# Design review: a minibinder against a rice DUF569 domain-containing protein

Target, a DUF569 domain-containing protein from Oryza: MTRKPRPASAARRPELQAMRRPPSLRARGRTSLMPRRSVELAPPTASASIHRHRPSPGPSSEQEGRFRVRAPPRLNGNSNLDSLEDAWRWAAGAMEQFHDGHHVWLRSRDQGTYLRADDDGSGVSMGQDRASFHAAWTVHTHHVGDDDILMLHSAANGRYLATGPGWTEQHLPGGNRASIILRDLNWDVFDAVSWFAVRSGWGDDVLLRHYSWRFLRADDTGVIADRFDGRRMARWQWVVEAIPPRNSIPRPPNPSPSFGVFERPIWFQRLAHNELVCMCFTGRSALHLWNQLSSRMGFEPDPNSTMCVRAGTYGRLTPLVTDLPGNNSAMVIFVLPPESLAGFGLTCPNVHAA

Starting minibinder, 93 residues: GLKTKSLLFVKDNVANIIEYMKALQQLGNPDFIELAKYIDDNDVFGKFDKAKSFEELKEFLRQSIKDFKEANPDNTAMKMITHDFEKVLKDLE

Predicted complex (target, then binder):
Amino acid sequence: MTRKPRPASAARRPELQAMRRPPSLRARGRTSLMPRRSVELAPPTASASIHRHRPSPGPSSEQEGRFRVRAPPRLNGNSNLDSLEDAWRWAAGAMEQFHDGHHVWLRSRDQGTYLRADDDGSGVSMGQDRASFHAAWTVHTHHVGDDDILMLHSAANGRYLATGPGWTEQHLPGGNRASIILRDLNWDVFDAVSWFAVRSGWGDDVLLRHYSWRFLRADDTGVIADRFDGRRMARWQWVVEAIPPRNSIPRPPNPSPSFGVFERPIWFQRLAHNELVCMCFTGRSALHLWNQLSSRMGFEPDPNSTMCVRAGTYGRLTPLVTDLPGNNSAMVIFVLPPESLAGFGLTCPNVHAA
Amino acid sequence: GLKTKSLLFVKDNVANIIEYMKALQQLGNPDFIELAKYIDDNDVFGKFDKAKSFEELKEFLRQSIKDFKEANPDNTAMKMITHDFEKVLKDLE
Repeated sequence: MTRKPRPASAARRPELQAMRRPPSLRARGRTSLMPRRSVELAPPTASASIHRHRPSPGPSSEQEGRFRVRAPPRLNGNSNLDSLEDAWRWAAGAMEQFHDGHHVWLRSRDQGTYLRADDDGSGVSMGQDRASFHAAWTVHTHHVGDDDILMLHSAANGRYLATGPGWTEQHLPGGNRASIILRDLNWDVFDAVSWFAVRSGWGDDVLLRHYSWRFLRADDTGVIADRFDGRRMARWQWVVEAIPPRNSIPRPPNPSPSFGVFERPIWFQRLAHNELVCMCFTGRSALHLWNQLSSRMGFEPDPNSTMCVRAGTYGRLTPLVTDLPGNNSAMVIFVLPPESLAGFGLTCPNVHAA
Repeated sequence: GLKTKSLLFVKDNVANIIEYMKALQQLGNPDFIELAKYIDDNDVFGKFDKAKSFEELKEFLRQSIKDFKEANPDNTAMKMITHDFEKVLKDLE
């Protein structure tokens, strides 16, 4: 945290502006692979490529002659690792379960339940129901220097799995645990949303290590990041379950009877427009939001267009297919016509898949 | 990087690396068990705790890297913790 928040000069973050313009940023599957002739979306911010550097291949990929001796066996815990190449390949293999732009369920080995984005748009908890966009996480991989970083954002609201501000270097009182929340991906939170998959030593289960070297843990009080102590290993183990994509992005759901009095700014942009426009929106209904955006846009939008959320300046687009979070926080919405979706690589998880 | 972080934050990361690598003895692999024993027998945490400046922390990391390589250059766990310490040093440059 402190590494970024230099005294902010004058309303601007020049590093963020520079990052918003890196020429080589590309995301797998939704990147600069856009059809050369049809896409006019000018991302207003850092949707410019952030995958300029591959992390240096881990030692397992740099050891051409040696690391190819054999693939590490699948482990059932308590296994012996006999060489550096086997151990390094074994450790690196956990990231191979995470494919950029794909979706996963994350099941706790101990709790038997799924990591989920809470309805309020900020909390993270464990829940039984995997047939929900709130249990689905979109994989966002990013490489910086020698590292290949895992970022996970909610398929429900686009916000990123993060440690809370209490992990800051200034205060670790009590002091080894960090809360887990959802955050917008802005420049100053890159460390908070940076994770690494590490093998647990038990089959294909992974540990999820945070940039601060705390590990994601589920227990009976919730989800935290804590110092790894090796005790009750199942609490630290996550089963990565791939979610197949839907054939199409679903329409916004019908309004829920429990909609509250939430009011929030909606900043929105259509394809081929360069400026975000703000409106105040009351309620949580994604369908009502669509209707109001349609009425504000001056043209009848294609009824098959998709609202997409961008959670933070550097966040990836997420189709808005659930009702809005139960909060008053501003949202940034892009309206994409159906012909643009493939160019952005946008998919939704089929959360009803077996 | 770590270069813009406080001493407290960087030391917390290093402590967590040592604790994580020690806890991997739970896997039963002899190399991790040997590392965990080495950490205890040589009071690696005690030596770490004595670093009160970035310069002292960098020296702890450099010395620990040398010591791990000397103790058993073929030990996989010692190579792994060495790699992690080298990354911290590189980030502190």

The site centred on an aromatic stretch of the target, Y211, W213, F215 and F228, bordered by R214 and R227. The binder's first helix lay along it, with F9, I17, Y20 and A23 against the rings and D12, N16 and E19 facing the arginines. Its fifth helix reached target W88, D146 and D147. All structures and outcomes here came from computation, so they are plausible predictions that have not been checked by measurement.

## The N-terminal loop and first helix

The first candidate, S6→R, was predicted to recognise the target less well than the starting design, which remained the parent. Binder S6, in the loop before the first helix, had only grazed target E169. An arginine might have been expected to pair with that acid, but the variant could not be placed reliably, leaving the loss unexplained.

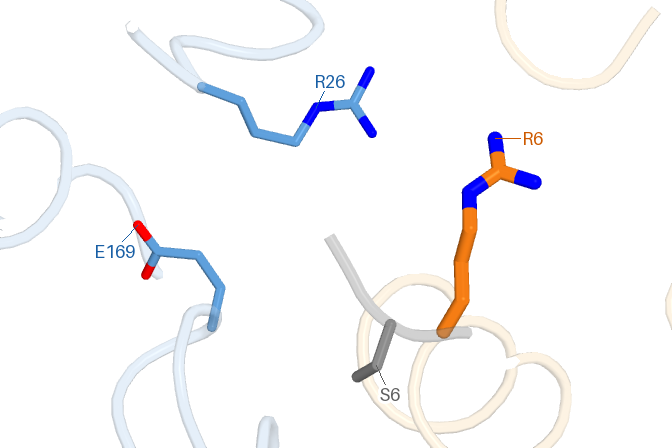
S6→R near target R26 and E169, with the old side chain in gray, the new one in orange and target residues in blue. These views use one predicted model apiece and draw its polar contacts as dashes; the text follows the consensus of the predictions, so the two can differ.

For the L8→Y variant, the modelled result was weaker binding. Binder L8, early in the first helix, had made glancing contact with target Q170. No dependable arrangement emerged for the tyrosine, whose larger, more polar side chain may have fitted this edge poorly.

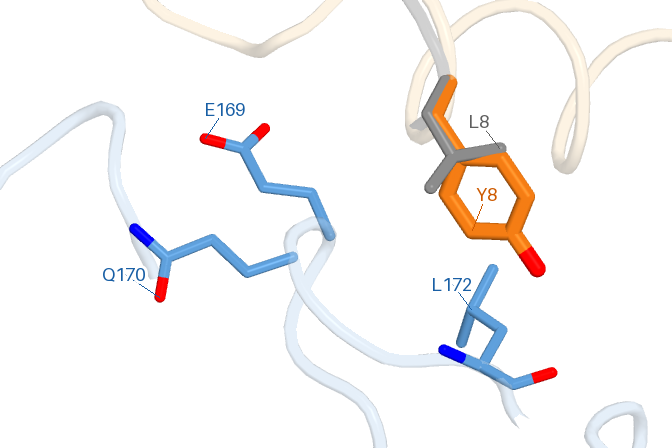
L8→Y beside target E169, Q170 and L172.

N13→H with L24→F was likely a wash, and neither was kept. On the first helix, N13 had lightly brushed target Y211, S212 and W213, and L24 had brushed target F228. In a shifted pose, H13 packed against target W213 and hydrogen-bonded to it, while F24 met target W90. Closer contact with these rings brought no net gain, though one mutation could have masked the other.

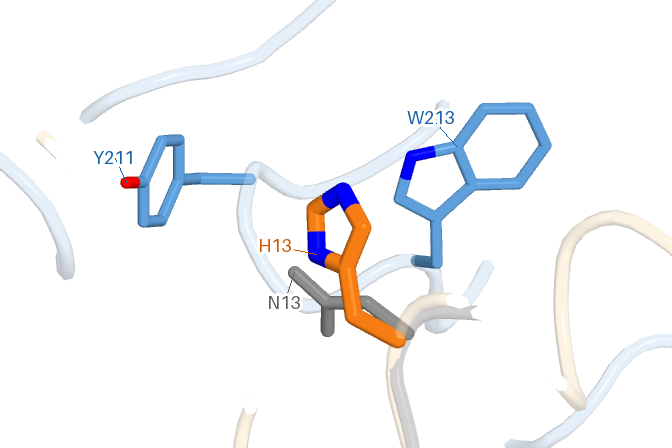
N13→H beside target Y211 and W213.

## The contacts with target F228 and W88

When L24→V and H83→Y were made together, predicted recognition deteriorated sharply. Binder L24 had been at the fringe of target F228, while H83, on the fifth helix, had rested against target W88. The variant had no trustworthy placement. Valine is less comfortable in a helix than leucine, and tyrosine needs more room than histidine, so either could have been responsible.

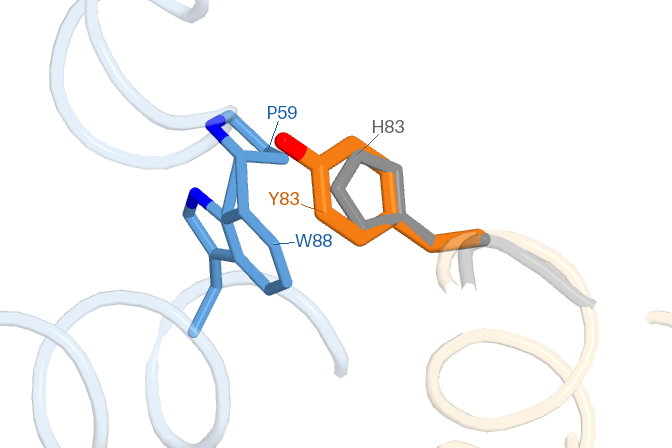
H83→Y with target P59 and W88.

## The edge around target E169

With the F9→Y variant, the expectation was poorer binding. Binder F9, on the first helix, had lain against target E169 and Y211. Tyrosine adds only a hydroxyl, which can be costly to bury without a hydrogen-bond partner. That may have been the trouble, but the modelled complex was too uncertain to confirm it.

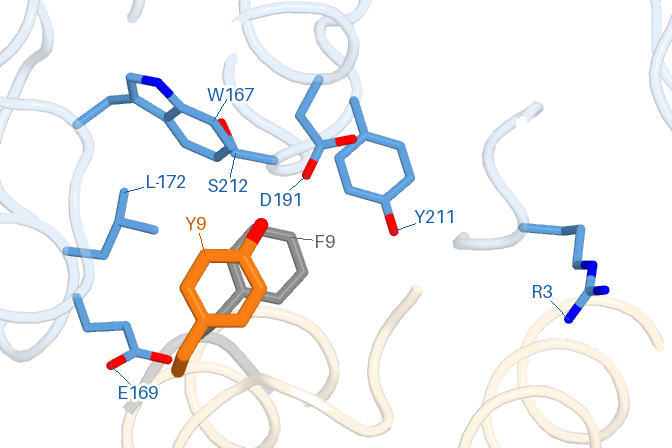
F9→Y among target residues including W167, E169, Y211 and S212.

S6→H was likely a setback, so the starting design stayed the parent. The serine's slight contact with target E169 gave way to no well-defined arrangement. Since arginine and histidine both fared worse, this loop position may have preferred a small side chain.

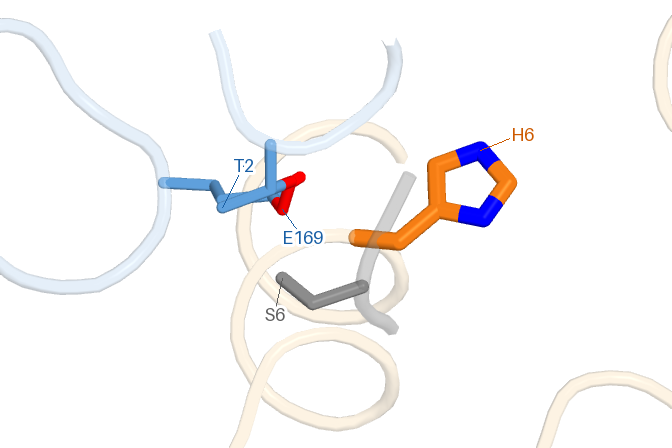
S6→H near target T2 and E169.

## The fifth helix near target L84

Once K79→Q was made, predicted recognition improved, and this candidate became the parent. Binder K79 had only skimmed target L84, and Q79 held no lasting contact. The binder shifted, with F9 losing its packing against target E169 and L27 losing target G201. These contacts did not explain the gain; removing a positive charge near a nonpolar patch was one possible cause.

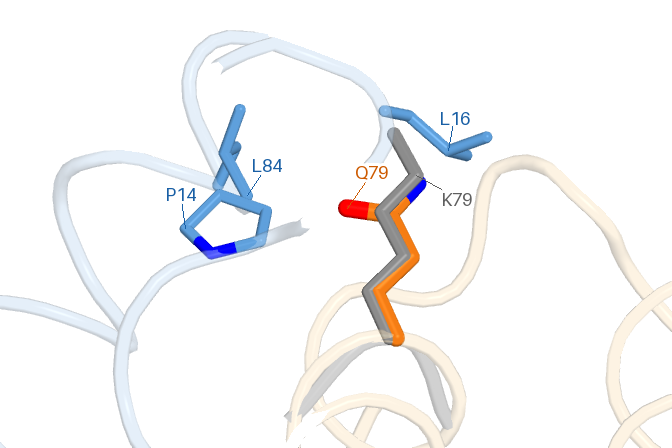
K79→Q with target P14, L16 and L84.

For the variant carrying F9→I and T76→W, computed binding was far worse, and both were dropped. In the parent, F9 still leaned on target Y211, while T76 on the fifth helix had no regular partner. No reliable complex was obtained. Losing ring-to-ring packing at binder position 9, crowding at position 76, or both could have accounted for the decline.

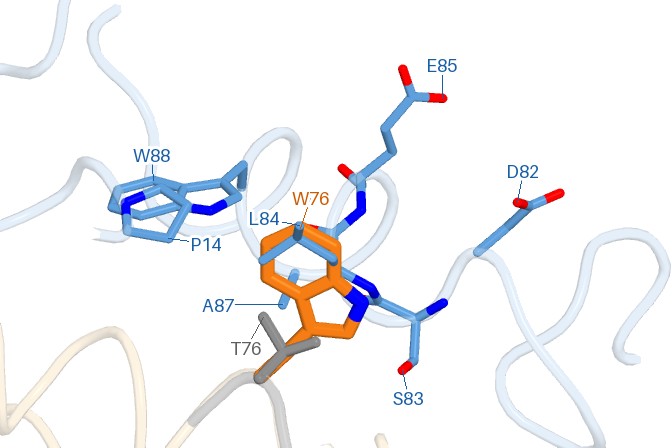
T76→W near target residues including S83, L84, A87 and W88.

## The surface around target Y211

N13→M with F48→L was likely a large improvement, and both joined Q79 in the new parent. Binder N13 had by then packed against target S212 alone; after a shift in pose, M13 lay across target Y211, S212 and W213. Methionine is long, flexible and nonpolar, and it settles well against aromatic rings. Binder position 48, in the third helix, stayed clear of the target before and after. The contacts pointed to M13, but neither mutation was tested alone, and L48 might have helped through the binder's own fold.

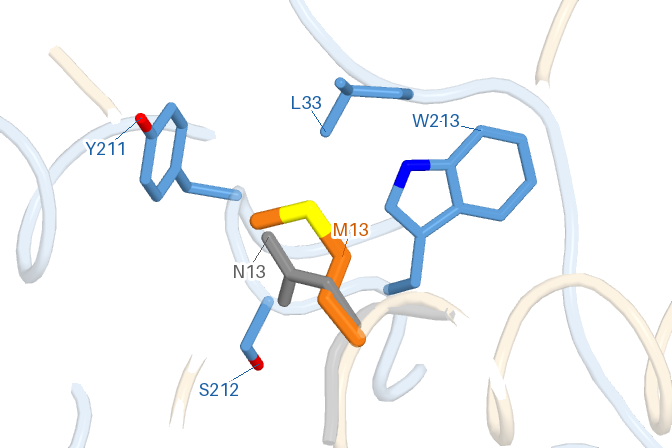
N13→M with target L33, Y211, S212 and W213.

With L2→W and D91→W in place, recognition was predicted to deteriorate, and the parent was retained. Binder L2, in the N-terminal loop, had rested on target Y211. In a different pose, W2 touched a broad target surface including M34, H142, I149, F190 and Y211, and hydrogen-bonded to target S194. On the fifth helix, W91 grazed target Y211, whereas D91 had had no partner. The added contacts may have come at the expense of a better overall arrangement.

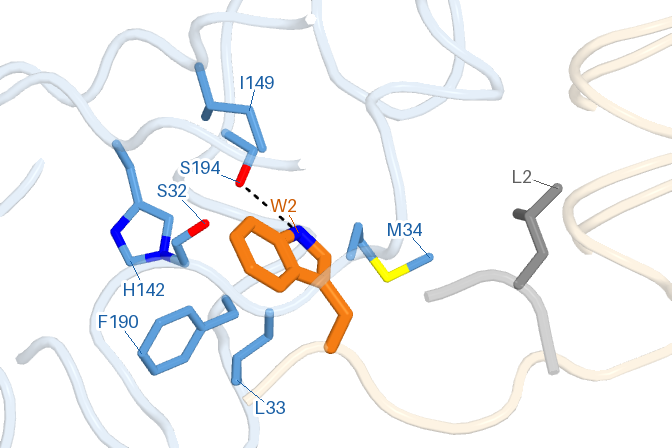
L2→W among target residues including M34, H142, I149, F190 and S194.

## The periphery of the interface

The F54→I and D91→N variant was expected to bind about as well as the parent, and was not carried forward. Neither binder position, in the fourth and fifth helices respectively, held a steady contact before or after. The binder adopted a different pose, which the contacts at these positions did not explain.

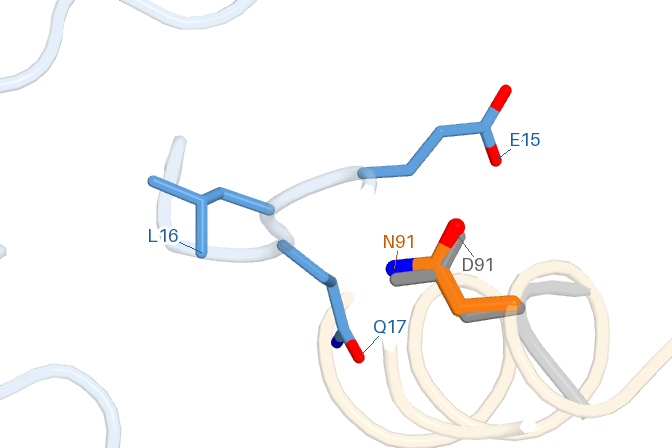
D91→N with target E15, L16 and Q17.

K22→Q with K90→Q was likely neutral, and the parent stood. Binder K90 had formed a salt bridge with target D146 in the starting design, but in this parent neither it nor K22, on the first helix, engaged the target consistently. Nor did the glutamines, although the pose changed. The two positive charges seemed dispensable as a pair.

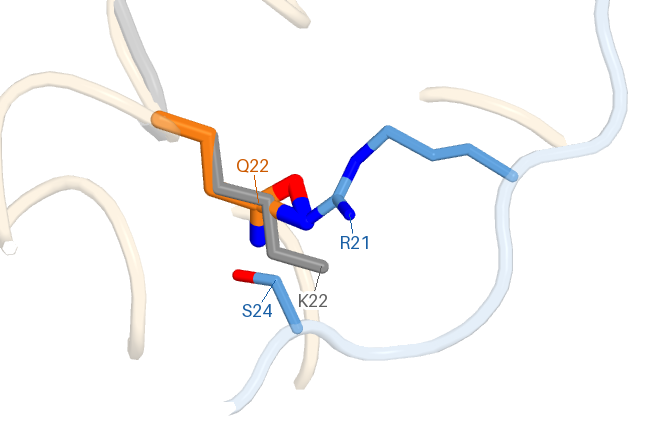
K22→Q with target R21 and S24.

## The first helix along target R227 to G230

After Q26→F and P30→Y, predicted recognition continued essentially unaltered, and neither was adopted. Binder Q26 had hydrogen-bonded to the backbone of target D229 and packed against target G230. In a different pose, F26 kept the G230 contact, but its ring could not supply that hydrogen bond. Binder position 30, in the second helix, remained without a partner. The bond was apparently either inessential or compensated for.

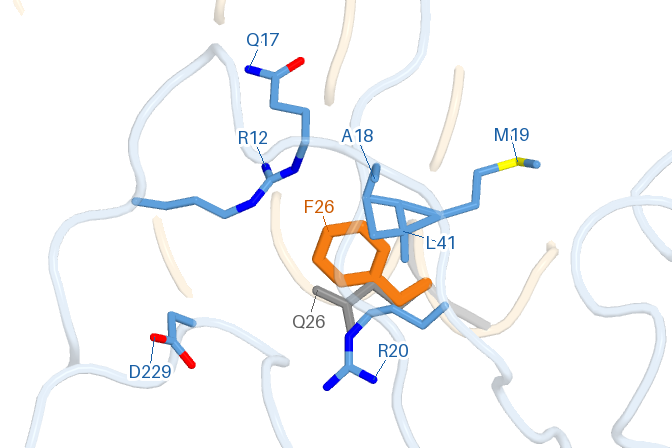
Q26→F with target residues including M19, R20, L41 and D229.

For the variant with N16→D and Y20→L, modelled binding was much worse. Binder N16 had hydrogen-bonded to target R227 and the backbone of target S212 while packing against target W213 and R227. Binder Y20 had nestled among target W213, F215 and F228. Afterwards the binder sat differently, with D16 unengaged and L20 against target F344. Aspartate lacks asparagine's side-chain hydrogen-bond donor, and leucine lacks tyrosine's broad ring. Either loss could have undone this central patch, and the nearby arginine did not appear to hold the new acid.

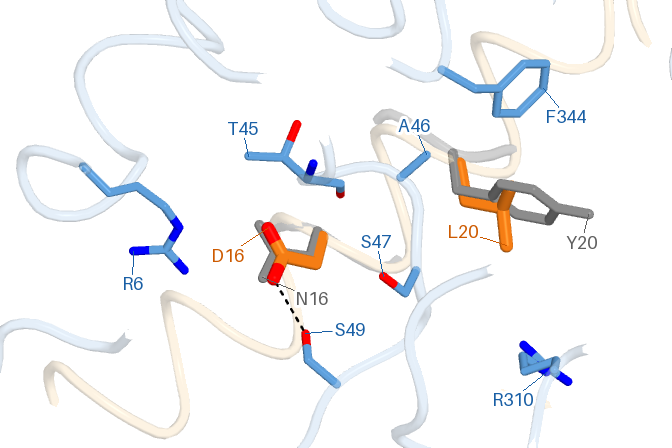
Y20→L and N16→D with target residues including T45, S47, R310 and F344.

## The fifth helix beside target A87

T76→I likely made little difference and was not kept. In the parent, binder T76 had come to pack against target L84 and A87; in a different pose, I76 only brushed target S83. A more hydrophobic side chain of similar branched shape seemed to offer no advantage here.

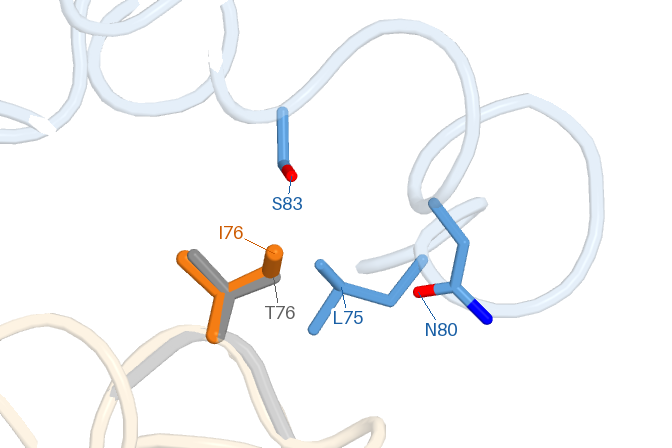
T76→I with target L75, N80 and S83.

## The interface as a whole

The best design overall was the parent carrying N13→M, F48→L and K79→Q. It was predicted to bind far better than the start, and its interface was modelled with confidence.

Its sequence: GLKTKSLLFVKDMVANIIEYMKALQQLGNPDFIELAKYIDDNDVFGKLDKAKSFEELKEFLRQSIKDFKEANPDNTAMQMITHDFEKVLKDLE

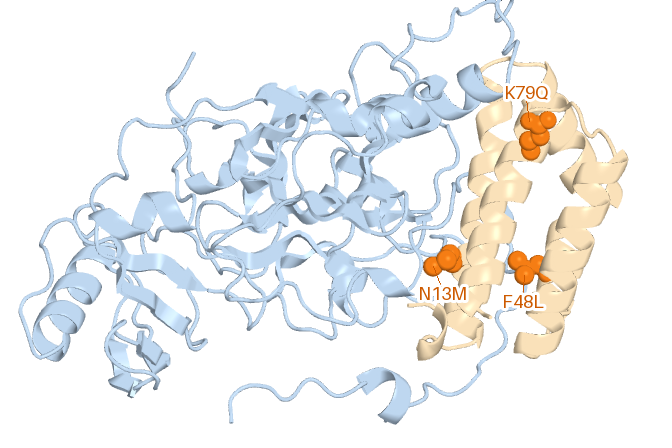
The whole final complex, with the target in pale blue, the binder in pale orange and the side chains from N13→M, F48→L and K79→Q as orange spheres.

The predictions favored a first helix that covered the target's aromatic stretch with nonpolar and aromatic side chains. That meant phenylalanine at binder position 9 against target W167, Y211 and S212, methionine at 13 across target Y211 to W213, isoleucine at 17 on target W213, and tyrosine at 20 among target W213, F215 and F228. Polar partners ran alongside: an acid at binder position 12 for target R214 and R227, and a neutral amide at 16 for target R227 and the S212 backbone.

Around that core, binder L2 met target Y211, K5 paired with target D191, A23 fitted against target F228, and L27 reached target W90. On the fifth helix, binder T76, M80 and H83 covered target L84, A87 and W88, with D84 against target W213 and K87 paired with target D147. Glutamine was favored over lysine at binder position 79.

The predictions argued against arginine or histidine at binder position 6 and tyrosine at 8 or 9. They also disfavored tryptophans at 2 and 91 together and, more strongly, the pairs V24 with Y83, I9 with W76, and D16 with L20, although blame within each pair remained unresolved. Added bulk or extra contacts alone did not reliably help, and the favored design kept its first helix seated around target W213.